Scientist: The target is a plasmid stabilization system protein from Gammaproteobacteria: MRGYRLSPQAEQTLEDVISWTIEHFGVGQAERYKDQLISRLAELAANEMPHGLTCSGLLAGQRDVVDLEYYREGRHYIIYRNTFDEILVLDFVHGSRDLKAILDELS

The starting binder is this nanobody: QVQLVESGGGLVQAGGSLRLSCAASGFTFDGLFVYWYRQAPGKEREWVAAIDVAIGITEYADSVKGRFTISRDNAKNTVYLQMNSLKPEDTAVYYCYVDYGGNYWGQGTQVTVSA

The two are predicted to dock like this:
């Protein structure tokens, strides 16, 4: 079964999100939110419905991102590469942030 | 309380057009991805189109690219599927879907395309 892998950046961001959530909403909410995000990663990796959207529509002139996708789960966008063997999670981006600007920096 | 209602289906000749609507009640589409799926008799449900309502990014299955357009009207809390150049193989029940802390499907609307 296809799996997911977190990049070093994504691991750090997830830790930051969980720490922030603990600080503002407590350990219980943070654990539920972590479980929610992790479950979505497993579902995306298994090609379960629904699927993420390609980032190509967000990136002007960037052709080498055809396997770069995103999905909104809870309060964050999950940014990932959808490859034959796995999904590689590149980062989590809070929904209030300018996703297009962040994705432009990846080019 | 949370509900999706599809409408706009019907019988149309090949080459014709229909516009489907998906209206949400009990919540808003804001910040969500909204998907259209379809299911023909004896076949599995297949994805057709999707929209990121927040930023307007759309995606389409290869079989409908160039013929179907998904769009939104935030004031009416409604997503549309404009279907042009319809073919008999587009005949199916069309469903809208959201993940809003769970799987929410509409009841479906029948589209029938005659030769």
């Amino acid at each position: 079964m296809r799996g997911y892998r977190l990049s070093p950046q994504a691991e750090q961001t997830l830790e930051d999100v969980i720490s922030w959530t603990i600080e503002h909403f407590g350990v219980g909410q943070a654990e539920r939110y972590k479980d929610q995000l992790i479950s979505r990663l497993a579902e995306l990796a298994a090609n379960e419905m629904p699927h993420g959207l390609t980032c190509s529509g967000l990136l002007a002139g960037q052709r080498d991102v055809v396997d770069l996708e995103y999905y909104r789960e809870g309060r964050h966008y999950i940014i990932y590469r959808n490859t034959f063997d796995e999904i590689l999670v590149l980062d989590f981006v809070h929904g209030s942030r300018d996703l297009k600007a962040i994705l432009d920096e990846l080019s | 309380q949370v509900q999706l209602v599809e409408s706009g289906g019907g019988l149309v000749q090949a080459g014709g057009s229909l516009r489907l609507s998906c209206a949400a009640s009990g919540f808003t589409f804001d910040g969500l991805f909204v998907y259209w799926y379809r299911q023909a008799p004896g076949k599995e449900r297949e994805w057709v189109a999707a929209i990121d309502v927040a930023i307007g990014i759309t995606e389409y299955a290869d079989s409908v690219k160039g013929r179907f357009t998904i769009s939104r009207d935030n004031a009416k809390n409604t997503v549309y599927l404009q279907m042009n150049s319809l073919k008999p193989e587009d005949t199916a029940v069309y469903y809208c879907y959201v993940d809003y802390g769970g799987n929410y499907w509409g009841q479906g609307t029948q589209v029938t395309v005659s030769a």

How does it sit?

Colleague: The structures and outcomes here are all computed predictions for the interface, not measurements. Numbering runs sequentially along each chain, without an antibody scheme. The binder's CDRs and part of its framework cover the target's M49 to T54 loop and Y70 to E73 strand, reaching helical residues R40 and L58.

Scientist: The first mutant combines Y97H and D99I in CDR3. Y97 rests on the target's P50. D99 forms a salt bridge with R40 and a hydrogen bond to Y71, but lies near the like-charged E73. Do these replacements impair predicted binding?

Colleague: Yes, it is impaired. H97 makes no stable contact, and I99 leans on R40 and P50 without the polar bonds. Either loss could be responsible.

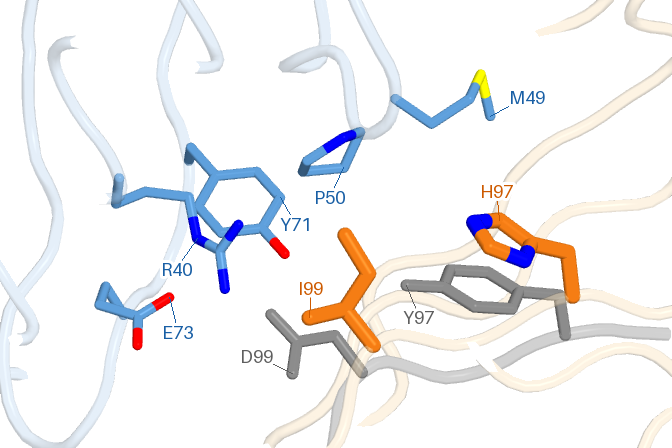
Y97H and D99I near the target's R40, P50 and Y71, with old side chains gray, new ones orange and target residues blue. Dashes in these pictures mark polar contacts in a single prediction; some don't hold up in repeat predictions, and the text doesn't count them.

Scientist: Take G31S in CDR1 with D52E in CDR2. G31 grazes the target's R72, and D52 lies against Y70, hydrogen bonding to it. Does this mutant outperform the incumbent, our best design so far?

Colleague: No, it is predicted to underperform badly, with no reliable placement on the target. Glutamate may be too long for the Y70 bond, though serine could contribute.

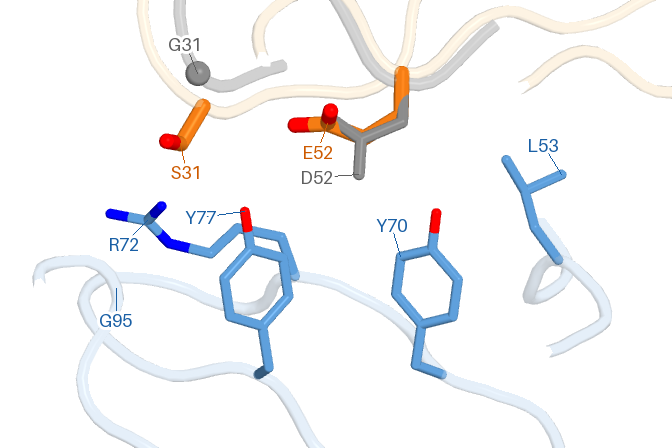
G31S and D52E near the target's Y70 and R72.

Scientist: What's the predicted effect of Y35I with Y97K? Both tyrosines touch the target's P50, and Y35, in CDR1, also hydrogen bonds to the H51 backbone.

Colleague: Negative, strongly. No convincing complex emerges. Isoleucine cannot make that bond, and lysine may bring unwelcome charge near the target's R40.

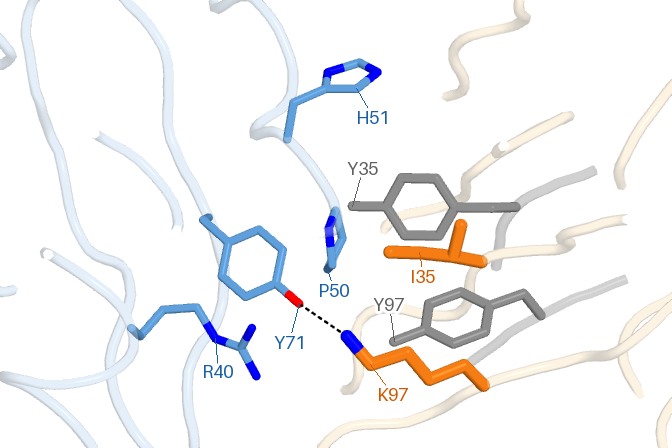
Y35I and Y97K near the target's R40, P50 and H51.

Scientist: Is modelled binding worse or better with G31D and F33H? G31 skims the target's R72, while F33, also in CDR1, nestles among L53, Y70, Y71 and R72.

Colleague: Much worse, and the binding position becomes uncertain. Polar histidine may suit that largely hydrophobic patch poorly, but its effect is entangled with the aspartate's.

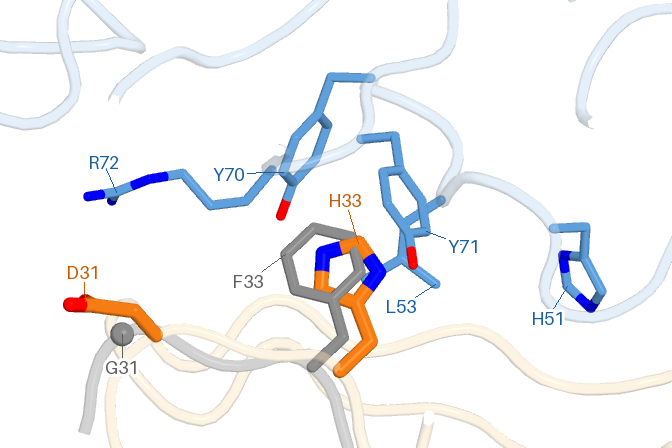
G31D and F33H near the target's L53, Y70, Y71 and R72.

Scientist: What is the expected outcome of D52Y with Y97F? D52 bonds to the target's Y70, and Y97 covers P50.

Colleague: Probably greatly diminished binding, with no trustworthy pose. Position 97 loses only a hydroxyl, so I suspect the bulky new ring at 52, although the pair cannot establish that.

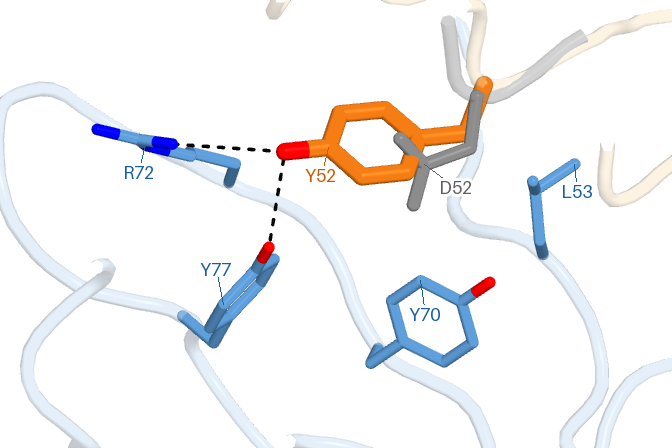
D52Y near the target's L53, Y70 and R72.

Scientist: Y35F alone removes the hydroxyl from the tyrosine that touches the target's P50 and bonds to the H51 backbone. Does that impair predicted binding?

Colleague: Yes, it does. F35 contacts P50, H51 and Y71, but the hydrogen bond is gone. Packing apparently cannot make up for it.

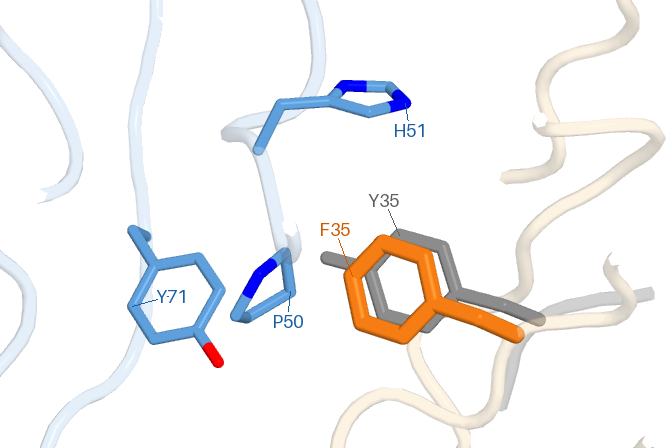
Y35F near the target's P50, H51 and Y71.

Scientist: In CDR2, E59 lies along the target's L53 and T54, hydrogen bonding to both the backbone and side chain of T54. Does E59F outperform the incumbent?

Colleague: No, it is predicted to fall far behind and has no dependable pose. Phenylalanine cannot accept those hydrogen bonds, and its ring may crowd the loop.

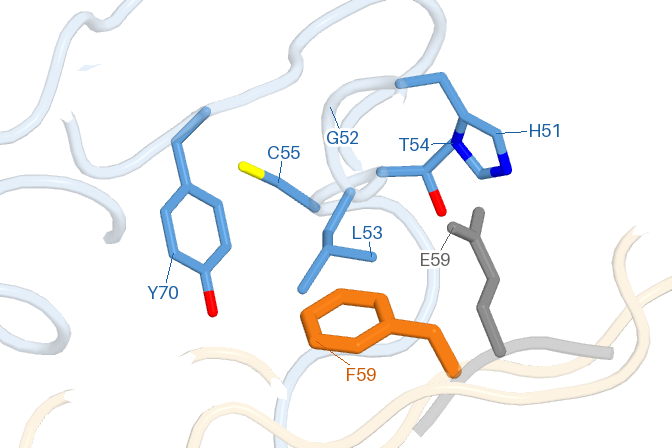
E59F near the target's L53 and T54.

Scientist: What's the predicted effect of D52L alone, replacing the aspartate bonded to the target's Y70?

Colleague: Negative, and severely so. Its placement is unresolved. Leucine branches like aspartate but is nonpolar, which suggests that this site needs the carboxylate's hydrogen bond as well as a fitting shape.

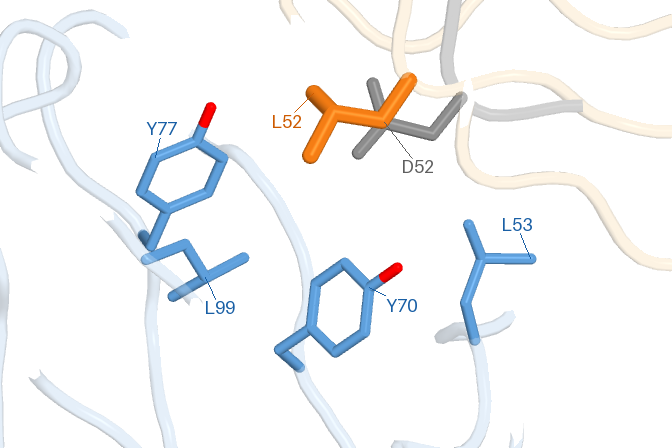
D52L near the target's L53 and Y70.

Scientist: Is modelled binding worse or better with E59L and Y97K? The old residues bond to the target's T54 and rest on P50, respectively.

Colleague: Far worse, without a credible complex. Leucine cannot keep the T54 bonds, a plausible cause, but the lysine may hurt too.

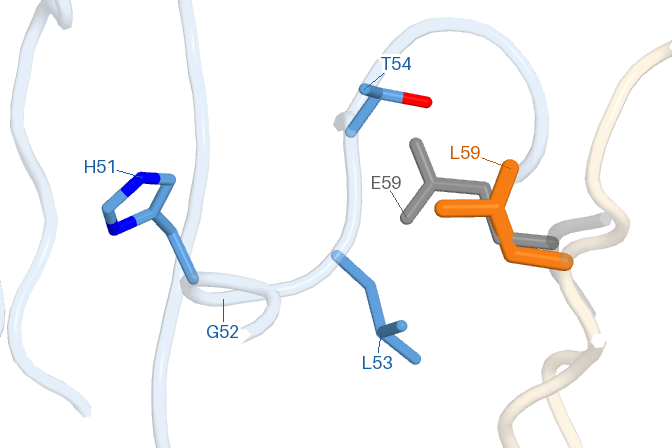
E59L near the target's L53 and T54.

Scientist: What is the expected outcome of I51S with E59I? I51, in CDR2, only brushes the target's L53, while E59 holds T54.

Colleague: Probably much weaker binding, again without a settled pose. That fits a need for hydrogen bonding at 59, though serine at 51 could also disturb the nanobody's own packing.

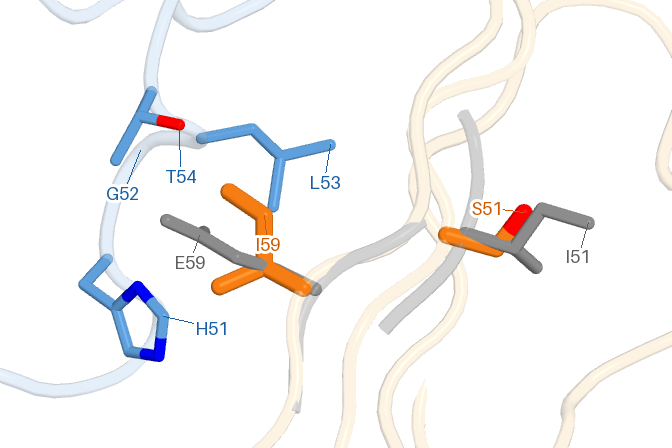
I51S and E59I laid onto the earlier design's pose, near the target's L53 and T54.

Scientist: Do G31N and F33L impair predicted binding? G31 hardly reaches the target's R72, and F33 meets L53, Y70, Y71 and R72.

Colleague: No, they improve it, and this mutant becomes the incumbent. N31 lies against R72, with a backbone hydrogen bond to it, while L33 keeps L53 and Y71. Leucine may preserve enough hydrophobic contact as asparagine adds some, but neither can be credited alone.

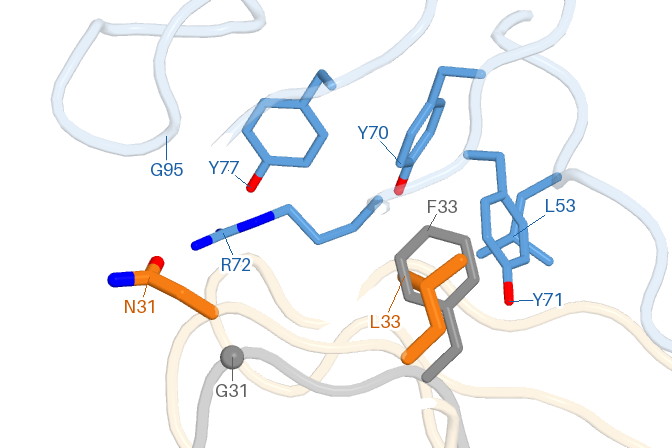
G31N and F33L near the target's L53, Y71 and R72.

Scientist: On that background, Y35M and D52P replace the residues bonded to the target's H51 backbone and Y70. Does this mutant outperform the incumbent?

Colleague: No, it is predicted to underperform by a wide margin, with no reliable docking. Both hydrogen-bonding groups are removed, and proline may also distort CDR2.

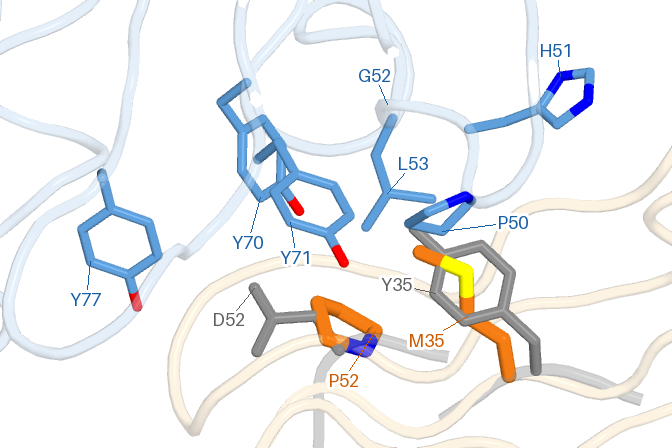
Y35M and D52P near the target's P50, H51 and Y70.

Scientist: What's the predicted effect, of Y97L, changing the ring that sits on the target's P50?

Colleague: Positive, so it joins the incumbent. L97 still touches P50. The binder's N103 gains hydrogen bonds to R40 and the M49 backbone, although E59 loses its bond to the T54 side chain. The smaller leucine may let CDR3 settle closer.

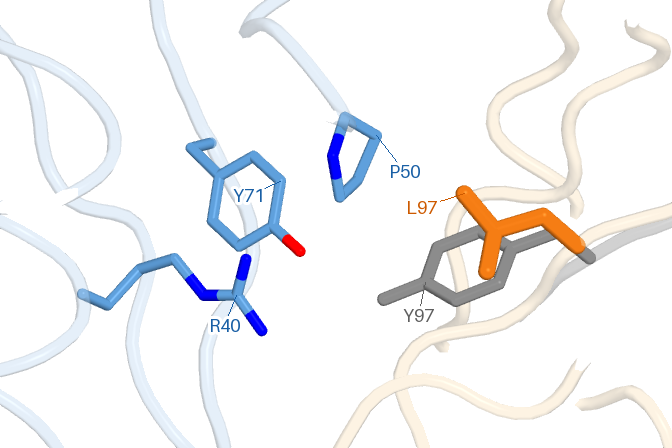
Y97L near the target's R40, P50 and Y71.

Scientist: Is modelled binding worse or better with Y35G and G101I? Y35 touches the target's P50 and H51 and bonds to the latter's backbone. G101, in CDR3, just grazes Q36.

Colleague: Far worse, and the pose is in doubt. Glycine at 35 probably leaves a cavity, while isoleucine at 101 might strain CDR3.

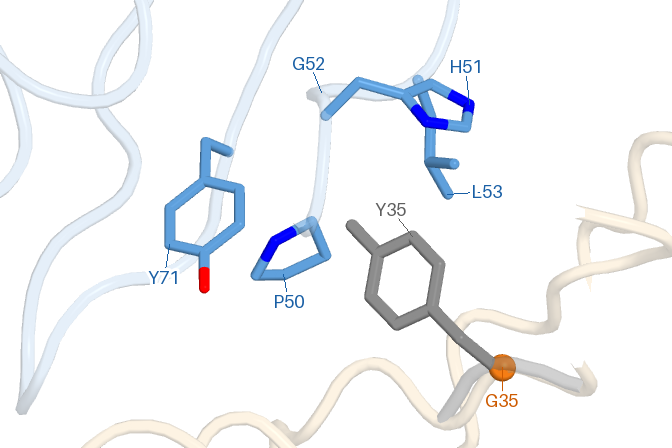
Y35G laid onto the earlier design's pose, near the target's P50, H51 and Y71.

Scientist: What is the expected outcome of N31Y with I55L? N31 rests against the target's R72, and I55, in CDR2, against L58.

Colleague: Probably improved binding, and both replacements are kept. Y31 and L55 have the same partners, and E59 regains its bond to the T54 side chain. Tyrosine can stack against arginine, and leucine may fit L58 better, but the contacts do not reveal which matters.

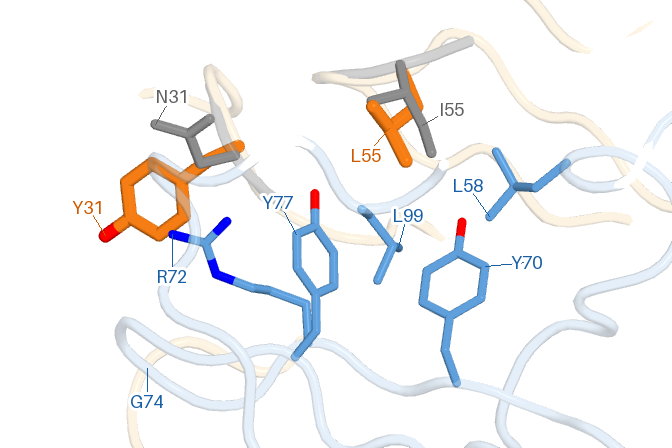
N31Y and I55L near the target's L58 and R72.

Scientist: D99 still pairs with the target's R40, and touches and bonds to Y71, close to E73. Does D99S impair predicted binding?

Colleague: Yes, it is impaired. S99 keeps the Y71 contacts but loses the salt bridge. Elsewhere, the binder's Y31 gains a hydrogen bond to R75, and Y35 reaches L53. Even so, attraction to R40 seems worth more than those gains and any relief from E73.

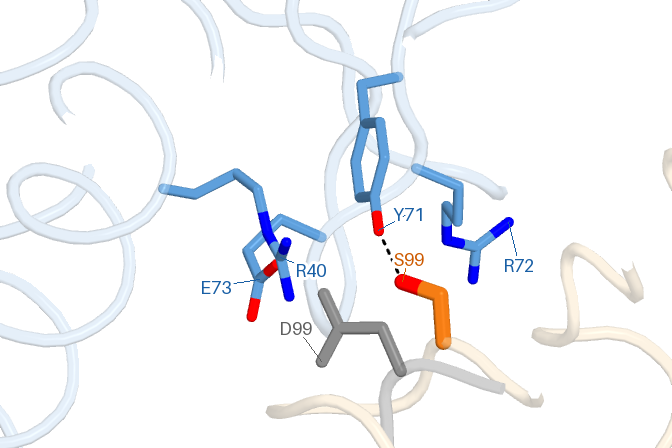
D99S near the target's R40, Y71 and E73.

Scientist: Does Y31F with D99F outperform the incumbent? Y31 lies on the target's R72, and D99 links R40 and Y71.

Colleague: No, it is predicted to do much worse. F31 scarcely reaches R72, and F99 rests on E73, without bonds to R40 or Y71. The binder's N103 also loses R40. Giving up that polar network probably hurts, though Y31F may share the blame.

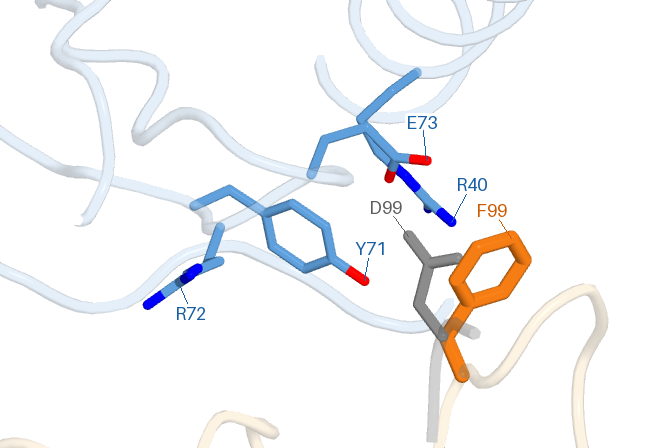
D99F near the target's R40, Y71 and E73.

Scientist: Which design is best overall?

Colleague: The one carrying G31Y, F33L, I55L and Y97L: QVQLVESGGGLVQAGGSLRLSCAASGFTFDYLLVYWYRQAPGKEREWVAAIDVALGITEYADSVKGRFTISRDNAKNTVYLQMNSLKPEDTAVYYCLVDYGGNYWGQGTQVTVSA

Its predicted binding is far better than the starting design's, and its interface is modelled with confidence.

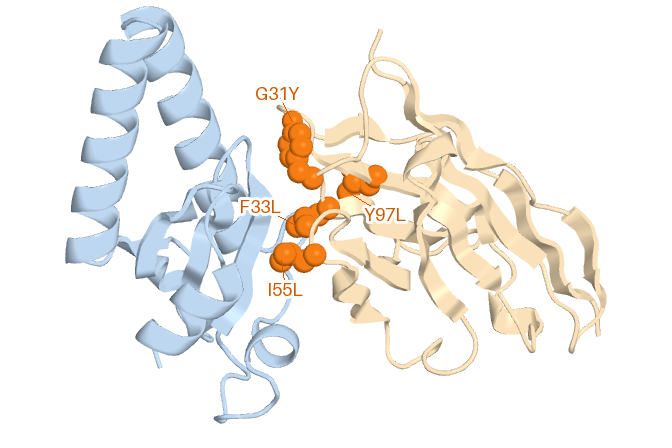
The final complex, with the target pale blue, the binder pale orange and side chains that differ from the start as orange spheres.

Scientist: What does this target want from a binder?

Colleague: The predictions favor keeping the binder's polar anchors: tyrosine at 35 for the target's H51 backbone, aspartate at 52 for Y70, glutamate at 59 for T54, and aspartate at 99 for R40 and Y71. Each has a single replacement that weakens predicted binding.

Around them, the predictions favor leucine at 97 on P50, with N103 bonding to R40 and M49. Tyrosine at 31 on R72, leucine at 33 on L53 and Y71, and leucine at 55 on L58 also fit, though each arrives in a pair. The binder's Y37 and W105 cover M49, W47 meets H51 and I57 meets L58, all untested by replacement.

Above all, avoid trading the anchors' hydrogen bonds or salt bridge for hydrophobic packing. Histidine at 33 or 97 and lysine at 97 also look unpromising, though that evidence comes only from paired replacements.